The target is the bacterial ribonuclease VapC: MRRLVIDTNIYIDWFNAGRHEEILFAREGIKHLSAVVLMELRAGAFGVRDRRLVQRVESAFAKAGRILLPSRAVFVEAGEVLRQLQVKRGFHLETSHSIVNDVLIALSARSIGATVVTQNERHYRAIESIRAFQLVVVDSP

The starting nanobody, numbered sequentially along its chain: QLQLVESGGGLVQAGGSMRLSCAASRNIADVWVGWHRQAPGKQRELVAKIGNRETEYADSVKGRFTISRDNTKNTVYLQMNSLKVEDTAVYYCAAYDFDPIEIYWGQGTQVTVSS

The two are predicted to dock like this:
């Protein structure tokens, strides 16, 4: 049974524009909510409506038992991947803060054999070049 | 858990107007709602959808149909103008929720456009 981890920007595009119905409401696959994605959704929810929407997403995945927390092993591996991104791919953590979260999302998904679904091709392809994981890149609206 | 009831369908002559309503059993202010239709022998197709303020329309209905919502009544409307025989279908309301993650469908209302 296919497992999915949906990236933050997919949820945001649904909230704002109703995009990605075929991803978010598909019957096939078992969706997991990365705790890192949840953190990013909460950090971006400035209005009362946005906070309610994020709370509904959290509630749904919590009731299903499918909120995915990065393990200790994931954090350790993330440190090594971030080091290699800096050495091999020219990333600078002080100016590329979002890559840290993307590494945690990718490695968490990898730890359960899940596919990451994202619109951020550049970051996830760079991570993939260092540590293999399953990736689907979808078009930005 | 969420119930949707469509109303307002019926028989109308080509060129006429009709307004469909979709009443929800609970607050839907934060969810996307769409109108879909299914003509005999055809697949169900999206007609229009509405979020907070954003709307989208199928090309075949642009300029003729308007989707709107009244959140105080938990109701979404589809105003259909300049109706064509090709608009004949069963019209379904759909609501997209995350708690749980589901698409909720109404039972449908028949719209028949006669020449």
């Amino acid at each position: 049974m296919r497992r999915l981890v949906i990236d933050t920007n997919i949820y945001i595009d649904w909230f704002n524009a109703g995009r990605h119905e075929e991803i978010l409401f598909a019957r096939e696959g078992i969706k997991h909510l990365s705790a890192v994605v949840l953190m990013e959704l909460r950090a971006g929810a400035f209005g009362v409506r946005d906070r309610r929407l994020v709370q509904r997403v959290e509630s749904a995945f919590a009731k299903a038992g499918r909120i995915l927390l990065p393990s200790r092993a994931v954090f350790v591996e993330a440190g090594e991947v971030l080091r290699q991104l800096q050495v091999k791919r020219g990333f600078h953590l002080e100016t590329s803060h979002s890559i840290v979260n993307d590494v945690l999302i990718a490695l968490s998904a990898r730890s359960i054999g899940a596919t990451v679904v994202t619109q951020n091709e550049r970051h996830y392809r760079a991570i993939e070049s260092i540590r293999a994981f399953q990736l689907v890149v979808v078009d930005s609206p | 858990q969420l119930q949707l009831v469509e109303s307002g369908g019926g028989l109308v002559q080509a060129g006429g107007s009709m307004r469909l309503s979709c009443a929800a059993s609970r607050n839907i202010a934060d969810v996307w709602v769409g109108w879909h239709r299914q003509a005999p022998g055809k697949q169900r197709e999206l007609v229009a959808k509405i979020g907070n303020r954003e709307t989208e329309y199928a090309d075949s209905v642009k300029g003729r149909f308007t989707i709107s919502r009244d959140n105080t009544k938990n109701t979404v409307y589809l105003q259909m103008n300049s109706l064509k025989v090709e608009d004949t279908a069963v019209y379904y309301c759909a609501a997209y929720d995350f708690d749980p993650i589901e698409i909720y469908w109404g039972q449908g209302t028949q719209v028949t456009v006669s020449s």

Every structure and outcome here is a computed prediction, and none rests on a binding measurement.

We begin with three swaps in the nanobody: Asn52Tyr, Tyr96Phe and Phe98Ile. By the model, this variant is far less likely to bind than the starting design, which remains our reference. Position 52 still rests against the target's Arg49. Position 96 loses its hydroxyl, its hydrogen bond to the target's Glu21 and its contact with Trp14, while Ile98 no longer reaches the target's Tyr11, Phe15 or Phe25. This round alone cannot apportion the blame.

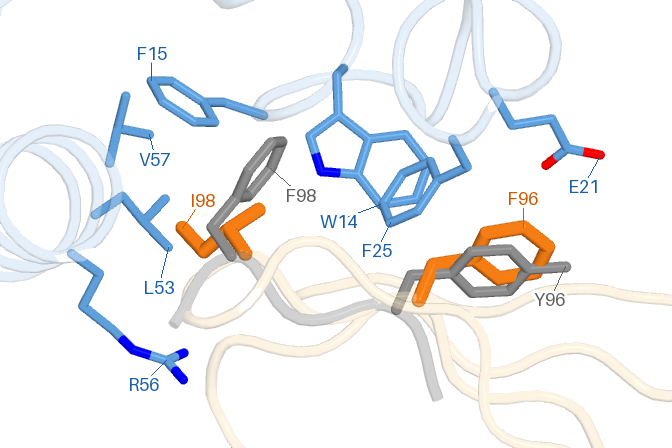
Phe98Ile and Tyr96Phe, with old side chains in gray and new ones in orange, among the target's Trp14, Glu21, Phe25 and Arg56 in blue. The close-ups each come from a single predicted structure, whose polar contacts are dashed; the text counts only contacts that most of the models share.

Next comes Asp97Ser, in CDR3, and the predicted likelihood of binding is about the same. The aspartate forms a salt bridge with the target's Arg56, whereas serine only grazes Phe25. The binder's Asp30 picks up a bridge to Arg56, which may compensate. We keep Asp97.

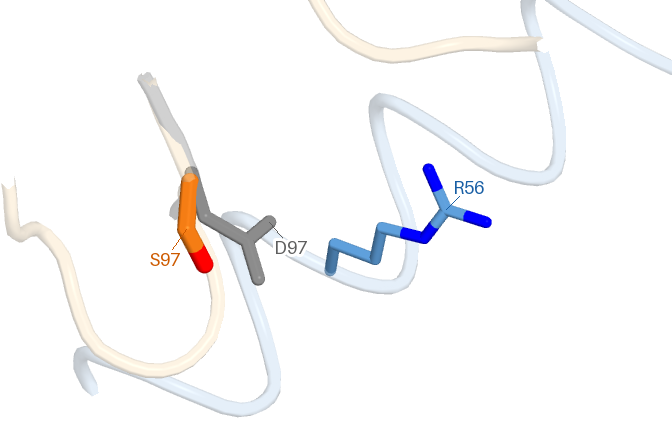
Asp97Ser beside the target's Arg56.

One position along, Asp99Ser makes the nanobody far less likely to bind, by the model. Asp99 lies against the target's Arg56, hydrogen bonds to Ser59 and pairs with Lys63. Serine retains only a faint touch on Arg56, probably because it is too short and lacks the charge to engage this basic patch. The aspartate stays.

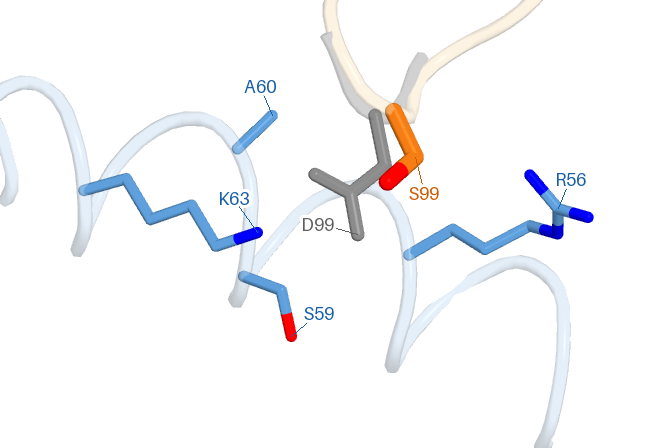
Asp99Ser with the target's Arg56, Ser59, Ala60 and Lys63.

Round four tries Phe98Ser, and the model finds binding far less likely. The phenylalanine nestles among the target's Tyr11, Trp14, Phe15, Phe25, Arg56 and Val57. With serine, the nanobody cannot be placed reliably, so we have no new contacts to read. A small polar group presumably serves this largely greasy surface poorly, and the reference stands.

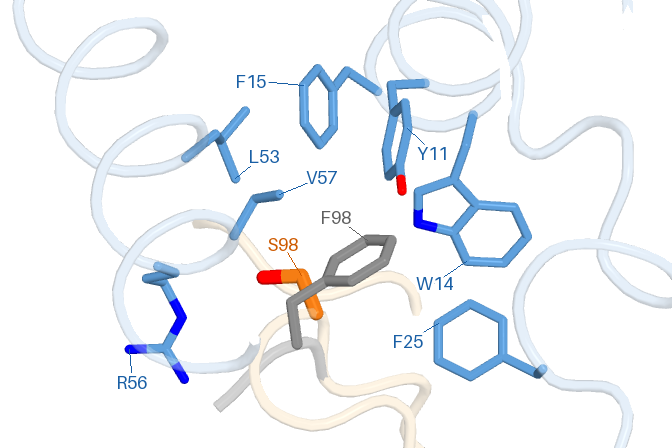
Phe98Ser, laid onto the earlier design's pose, near the target's Tyr11, Trp14, Phe15 and Phe25.

Now we take Phe98Ile by itself. This design is more likely to bind, by the model, and becomes the reference. Isoleucine gives up the ring's aromatic partners and settles against the target's Leu53 and Arg56, while the binder's Asp99 gains packing against Ser59 and Ala60 on the target. Perhaps a compact hydrophobic residue seats the loop better on that helix while keeping the nonpolar surface serine lacks. The first round's loss therefore seems to involve Asn52Tyr, Tyr96Phe or the combination of swaps.

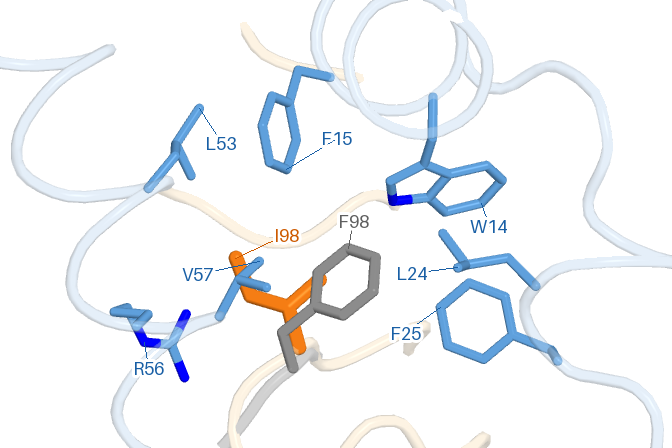
Phe98Ile among the target's Trp14, Phe25, Leu53, Arg56 and Val57.

Moving to CDR1, we try Asp30Gln, which the model rates less likely to bind. Both side chains touch the target's Leu53, but glutamine exchanges a salt bridge with Arg52 for a hydrogen bond to the backbone of Arg49. Negative charge appears to be worth more among these arginines, and Asp30 is retained.

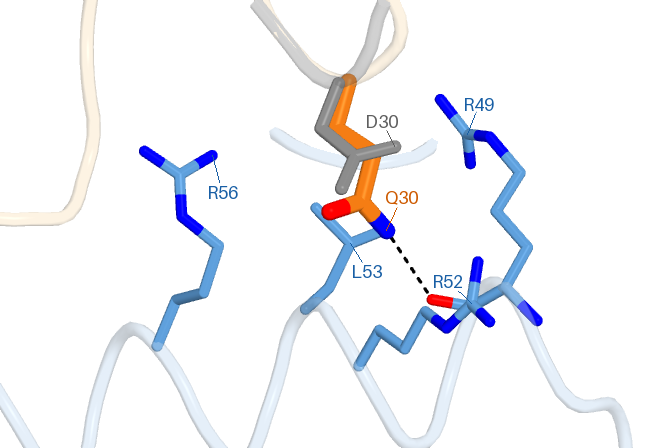
Asp30Gln facing the target's Arg49, Arg52, Leu53 and Arg56.

Round seven combines Asn52Gln, Glu54Gln and Pro100Asn. Binding becomes far less likely in the prediction, and all three are dropped. Gln52 hydrogen bonds to the target's Arg49, where asparagine simply rests against it. Gln54 turns a glancing contact with the target's Asn16 into a bond to its backbone, and position 100 still only skims Ala60.

New salt bridges appear elsewhere, but the binder's Trp32 loses its hydrogen bond to the backbone of the target's Trp14, and the binder's Asp30 comes away from Leu53. Those losses may matter, though the contacts do not readily explain so large a fall.

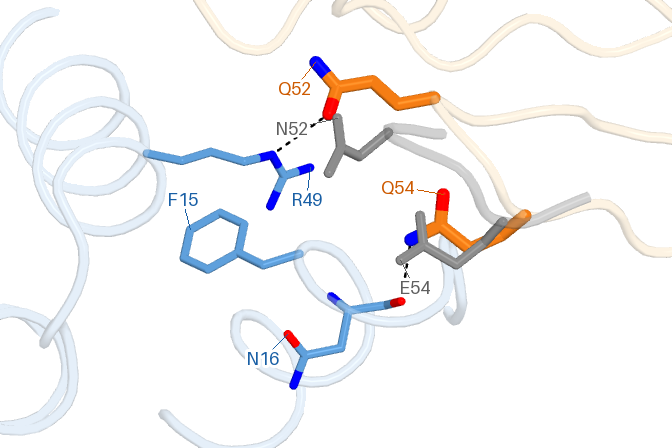
Asn52Gln and Glu54Gln near the target's Phe15, Asn16 and Arg49.

With Asp30Gln, Asp99Asn and Glu102Lys together, the nanobody is far less likely to bind, by the model. No trustworthy arrangement of the complex emerges. In the reference, which we keep, Asp30 and Asp99 pair with the target's Arg52 and Lys63, and Glu102 hardly reaches its Phe25. Removing three acids and adding a lysine plausibly works against this positively charged surface, though we cannot separate the contributions.

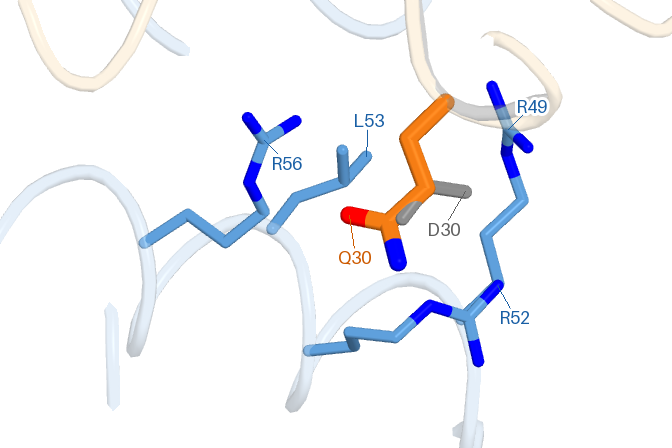
Asp30Gln, laid onto the earlier design's pose, with the target's Arg49, Arg52, Leu53 and Arg56.

Round nine is Ile101Phe, in CDR3. The model judges it more likely to bind, and we carry it forward. Isoleucine contacts the target's Phe25 and Phe61; phenylalanine keeps both and extends to Tyr11, Leu24 and Val57. The binder's Asp99 also gains a hydrogen bond to the backbone of the target's Ala60. The broad ring seems to fill a hydrophobic hollow between helices that isoleucine only partly occupies.

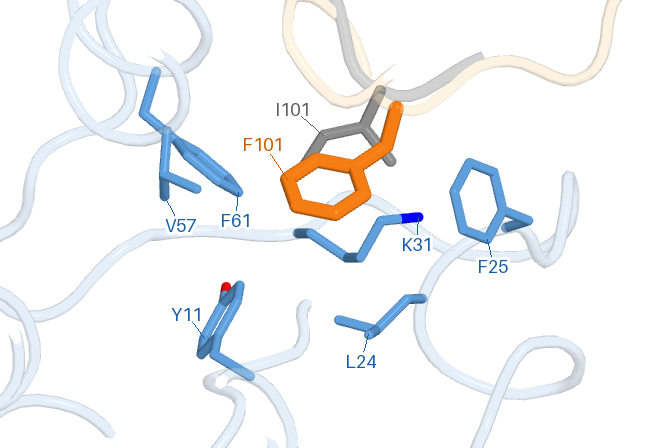
Ile101Phe among the target's Tyr11, Leu24, Phe25, Lys31, Val57 and Phe61.

Then come Trp32Gln, Tyr96Leu and Ile98Leu, which together leave binding far less likely, by the model. In the reference, Trp32 covers the target's Trp14, Ala17 and Gly18, Tyr96 meets its Trp14, Glu21 and Phe25, and Ile98 meets its Leu53 and Arg56. The variant's placement is too uncertain to compare. Losing two aromatic side chains around Trp14 is a reasonable suspect, but no swap is isolated, and none is kept.

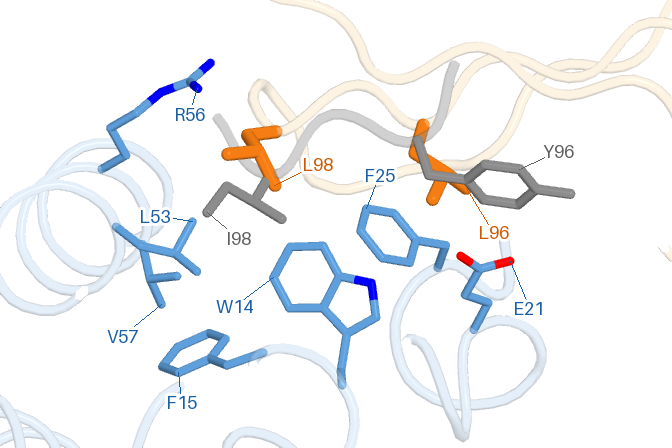
Ile98Leu and Tyr96Leu with the target's Trp14, Glu21, Phe25, Leu53 and Arg56.

We return to position 101 with Phe101Met, a variant predicted to be less likely to bind. Methionine holds on to the target's Leu24 and Phe25 but lets go of Tyr11, Val57 and Phe61. Among other shifts, the binder's Tyr96 and Asp99 lose their hydrogen bonds to the target's Glu21 and Ala60. Since isoleucine and methionine are both hydrophobic, the ring's size and shape probably matter. Phe101 remains.

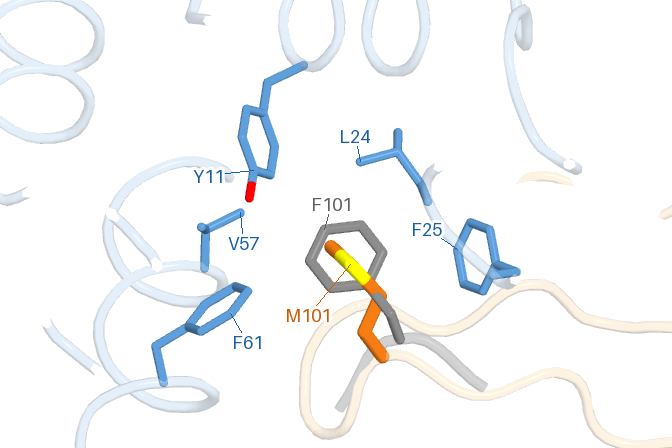
Phe101Met alongside the target's Tyr11, Leu24, Phe25, Val57 and Phe61.

Round twelve brings Val31Asp, Glu54Val and Pro100Asp. By the model, the result is more likely to bind, and it takes over as the reference. Val31 merely brushes the target's Arg56, but aspartate forms a salt bridge with it. Positions 54 and 100 stay at the fringe, near the target's Asn16 and Ala60.

Elsewhere, the binder's Asp99 trades its packing on Arg56 and its hydrogen bond to the target's Ser59 for a salt bridge with Arg56. Phe101 adds the target's Lys31 and Ala60, while Asp30 parts from the target's Leu53. Better charge pairing around Arg56 is an attractive explanation, but the credit belongs to the three swaps as a group.

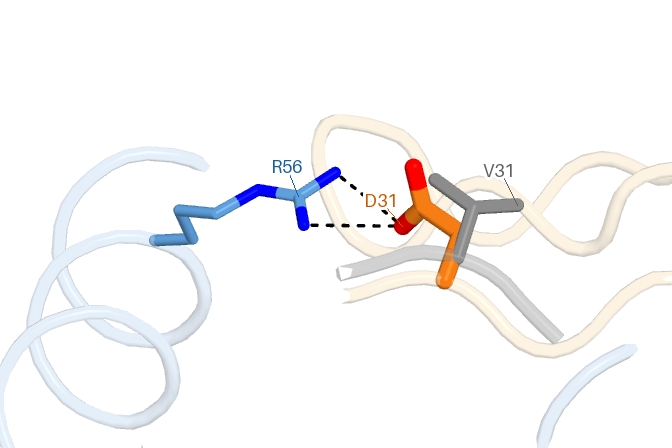
Val31Asp beside the target's Arg56.

Next, Tyr96Asp gives a design that the model considers less likely to bind. Aspartate still touches the target's Trp14, Glu21 and Phe25, and even hydrogen bonds to Trp14. However, it puts a negative charge beside Glu21, where tyrosine offers a hydrogen bond. Repulsion and the missing ring probably both cost something, so we keep Tyr96.

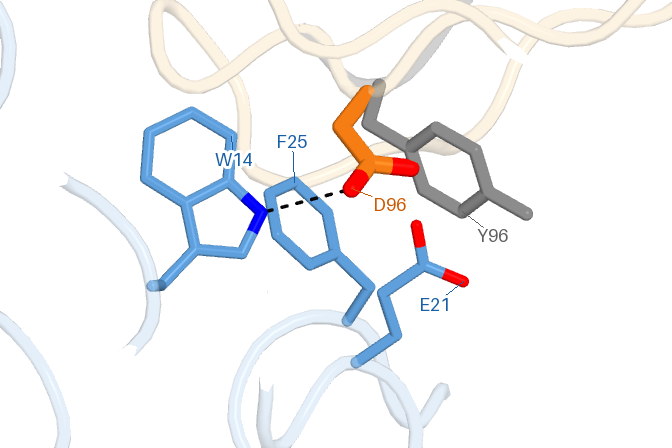
Tyr96Asp with the target's Trp14, Glu21 and Phe25.

In CDR2, Asn52Met leaves the nanobody about as likely to bind as before, by the model. Methionine leans on the target's Arg49 just as asparagine does, suggesting that this contact tolerates some variety. The reference is unchanged.

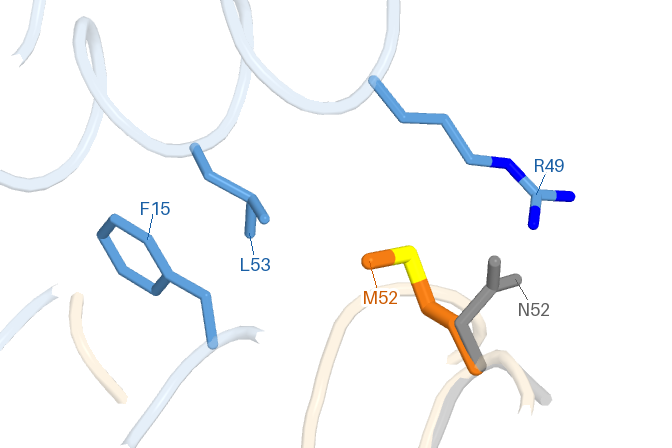
Asn52Met near the target's Phe15, Arg49 and Leu53.

Also in CDR2, we try Lys49Arg, and the modelled likelihood of binding holds about level. Arginine preserves the hydrogen bond to the backbone of the target's Gly18, packs against that residue and adds a salt bridge with Glu21. Meanwhile, the binder's Glu56 loses its bridge to the target's Arg19. Gain and loss may cancel, and Lys49 stays.

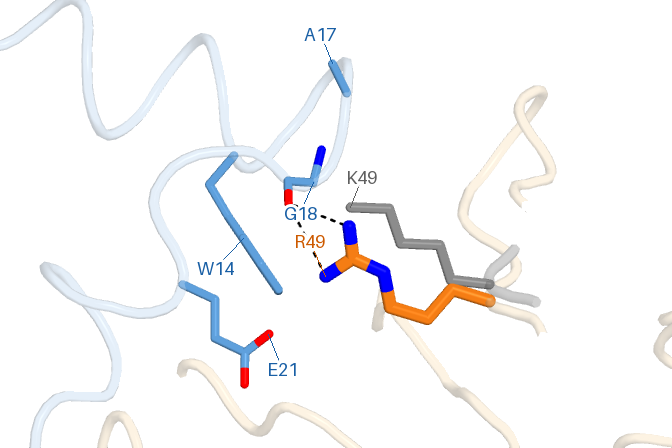
Lys49Arg with the target's Trp14, Ala17, Gly18 and Glu21.

The best design overall is thus the one from round twelve, carrying Val31Asp, Glu54Val, Phe98Ile, Pro100Asp and Ile101Phe. By the model, it is far more likely to bind than the starting nanobody, and its interface is predicted with confidence.

Its sequence is: QLQLVESGGGLVQAGGSMRLSCAASRNIADDWVGWHRQAPGKQRELVAKIGNRVTEYADSVKGRFTISRDNTKNTVYLQMNSLKVEDTAVYYCAAYDIDDFEIYWGQGTQVTVSS

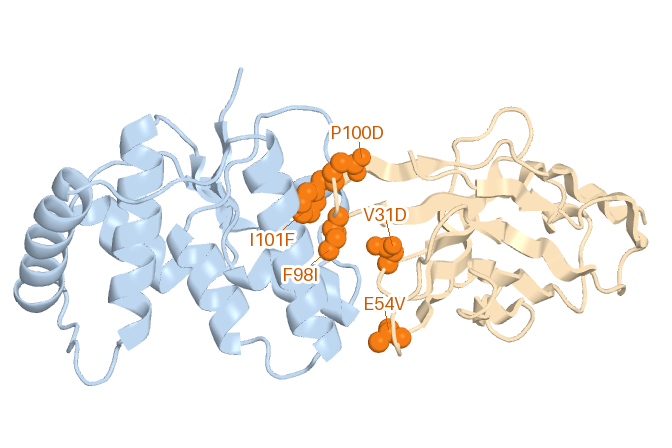
The whole final complex, with the target in pale blue, the binder in pale orange and side chains that differ from the start as orange spheres.

So what does VapC want from a binder? The predictions favor a hydrophobic center: phenylalanine at 101 reaching the target's Tyr11, Phe25 and Phe61, isoleucine at 98 against its Leu53 and Arg56, and tyrosine at 96 offering a ring to its Trp14 and a hydroxyl to its Glu21. The binder's Trp32 also covers Trp14, although it is never changed alone. Beside this center they favor aspartates at 30 and 99, and probably 31, facing the target's Arg49, Arg52 and Arg56. Binder positions 49, 52 and 97 each tolerate the single swap tried there.

The predictions argue against serine at 98 or 99, giving up the ring at 101, placing an acid at 96 and stripping the charge from 30 or 99. They also caution against judging by contacts alone, since added hydrogen bonds can accompany a large predicted loss, and a side chain that touches less of the target can come out ahead.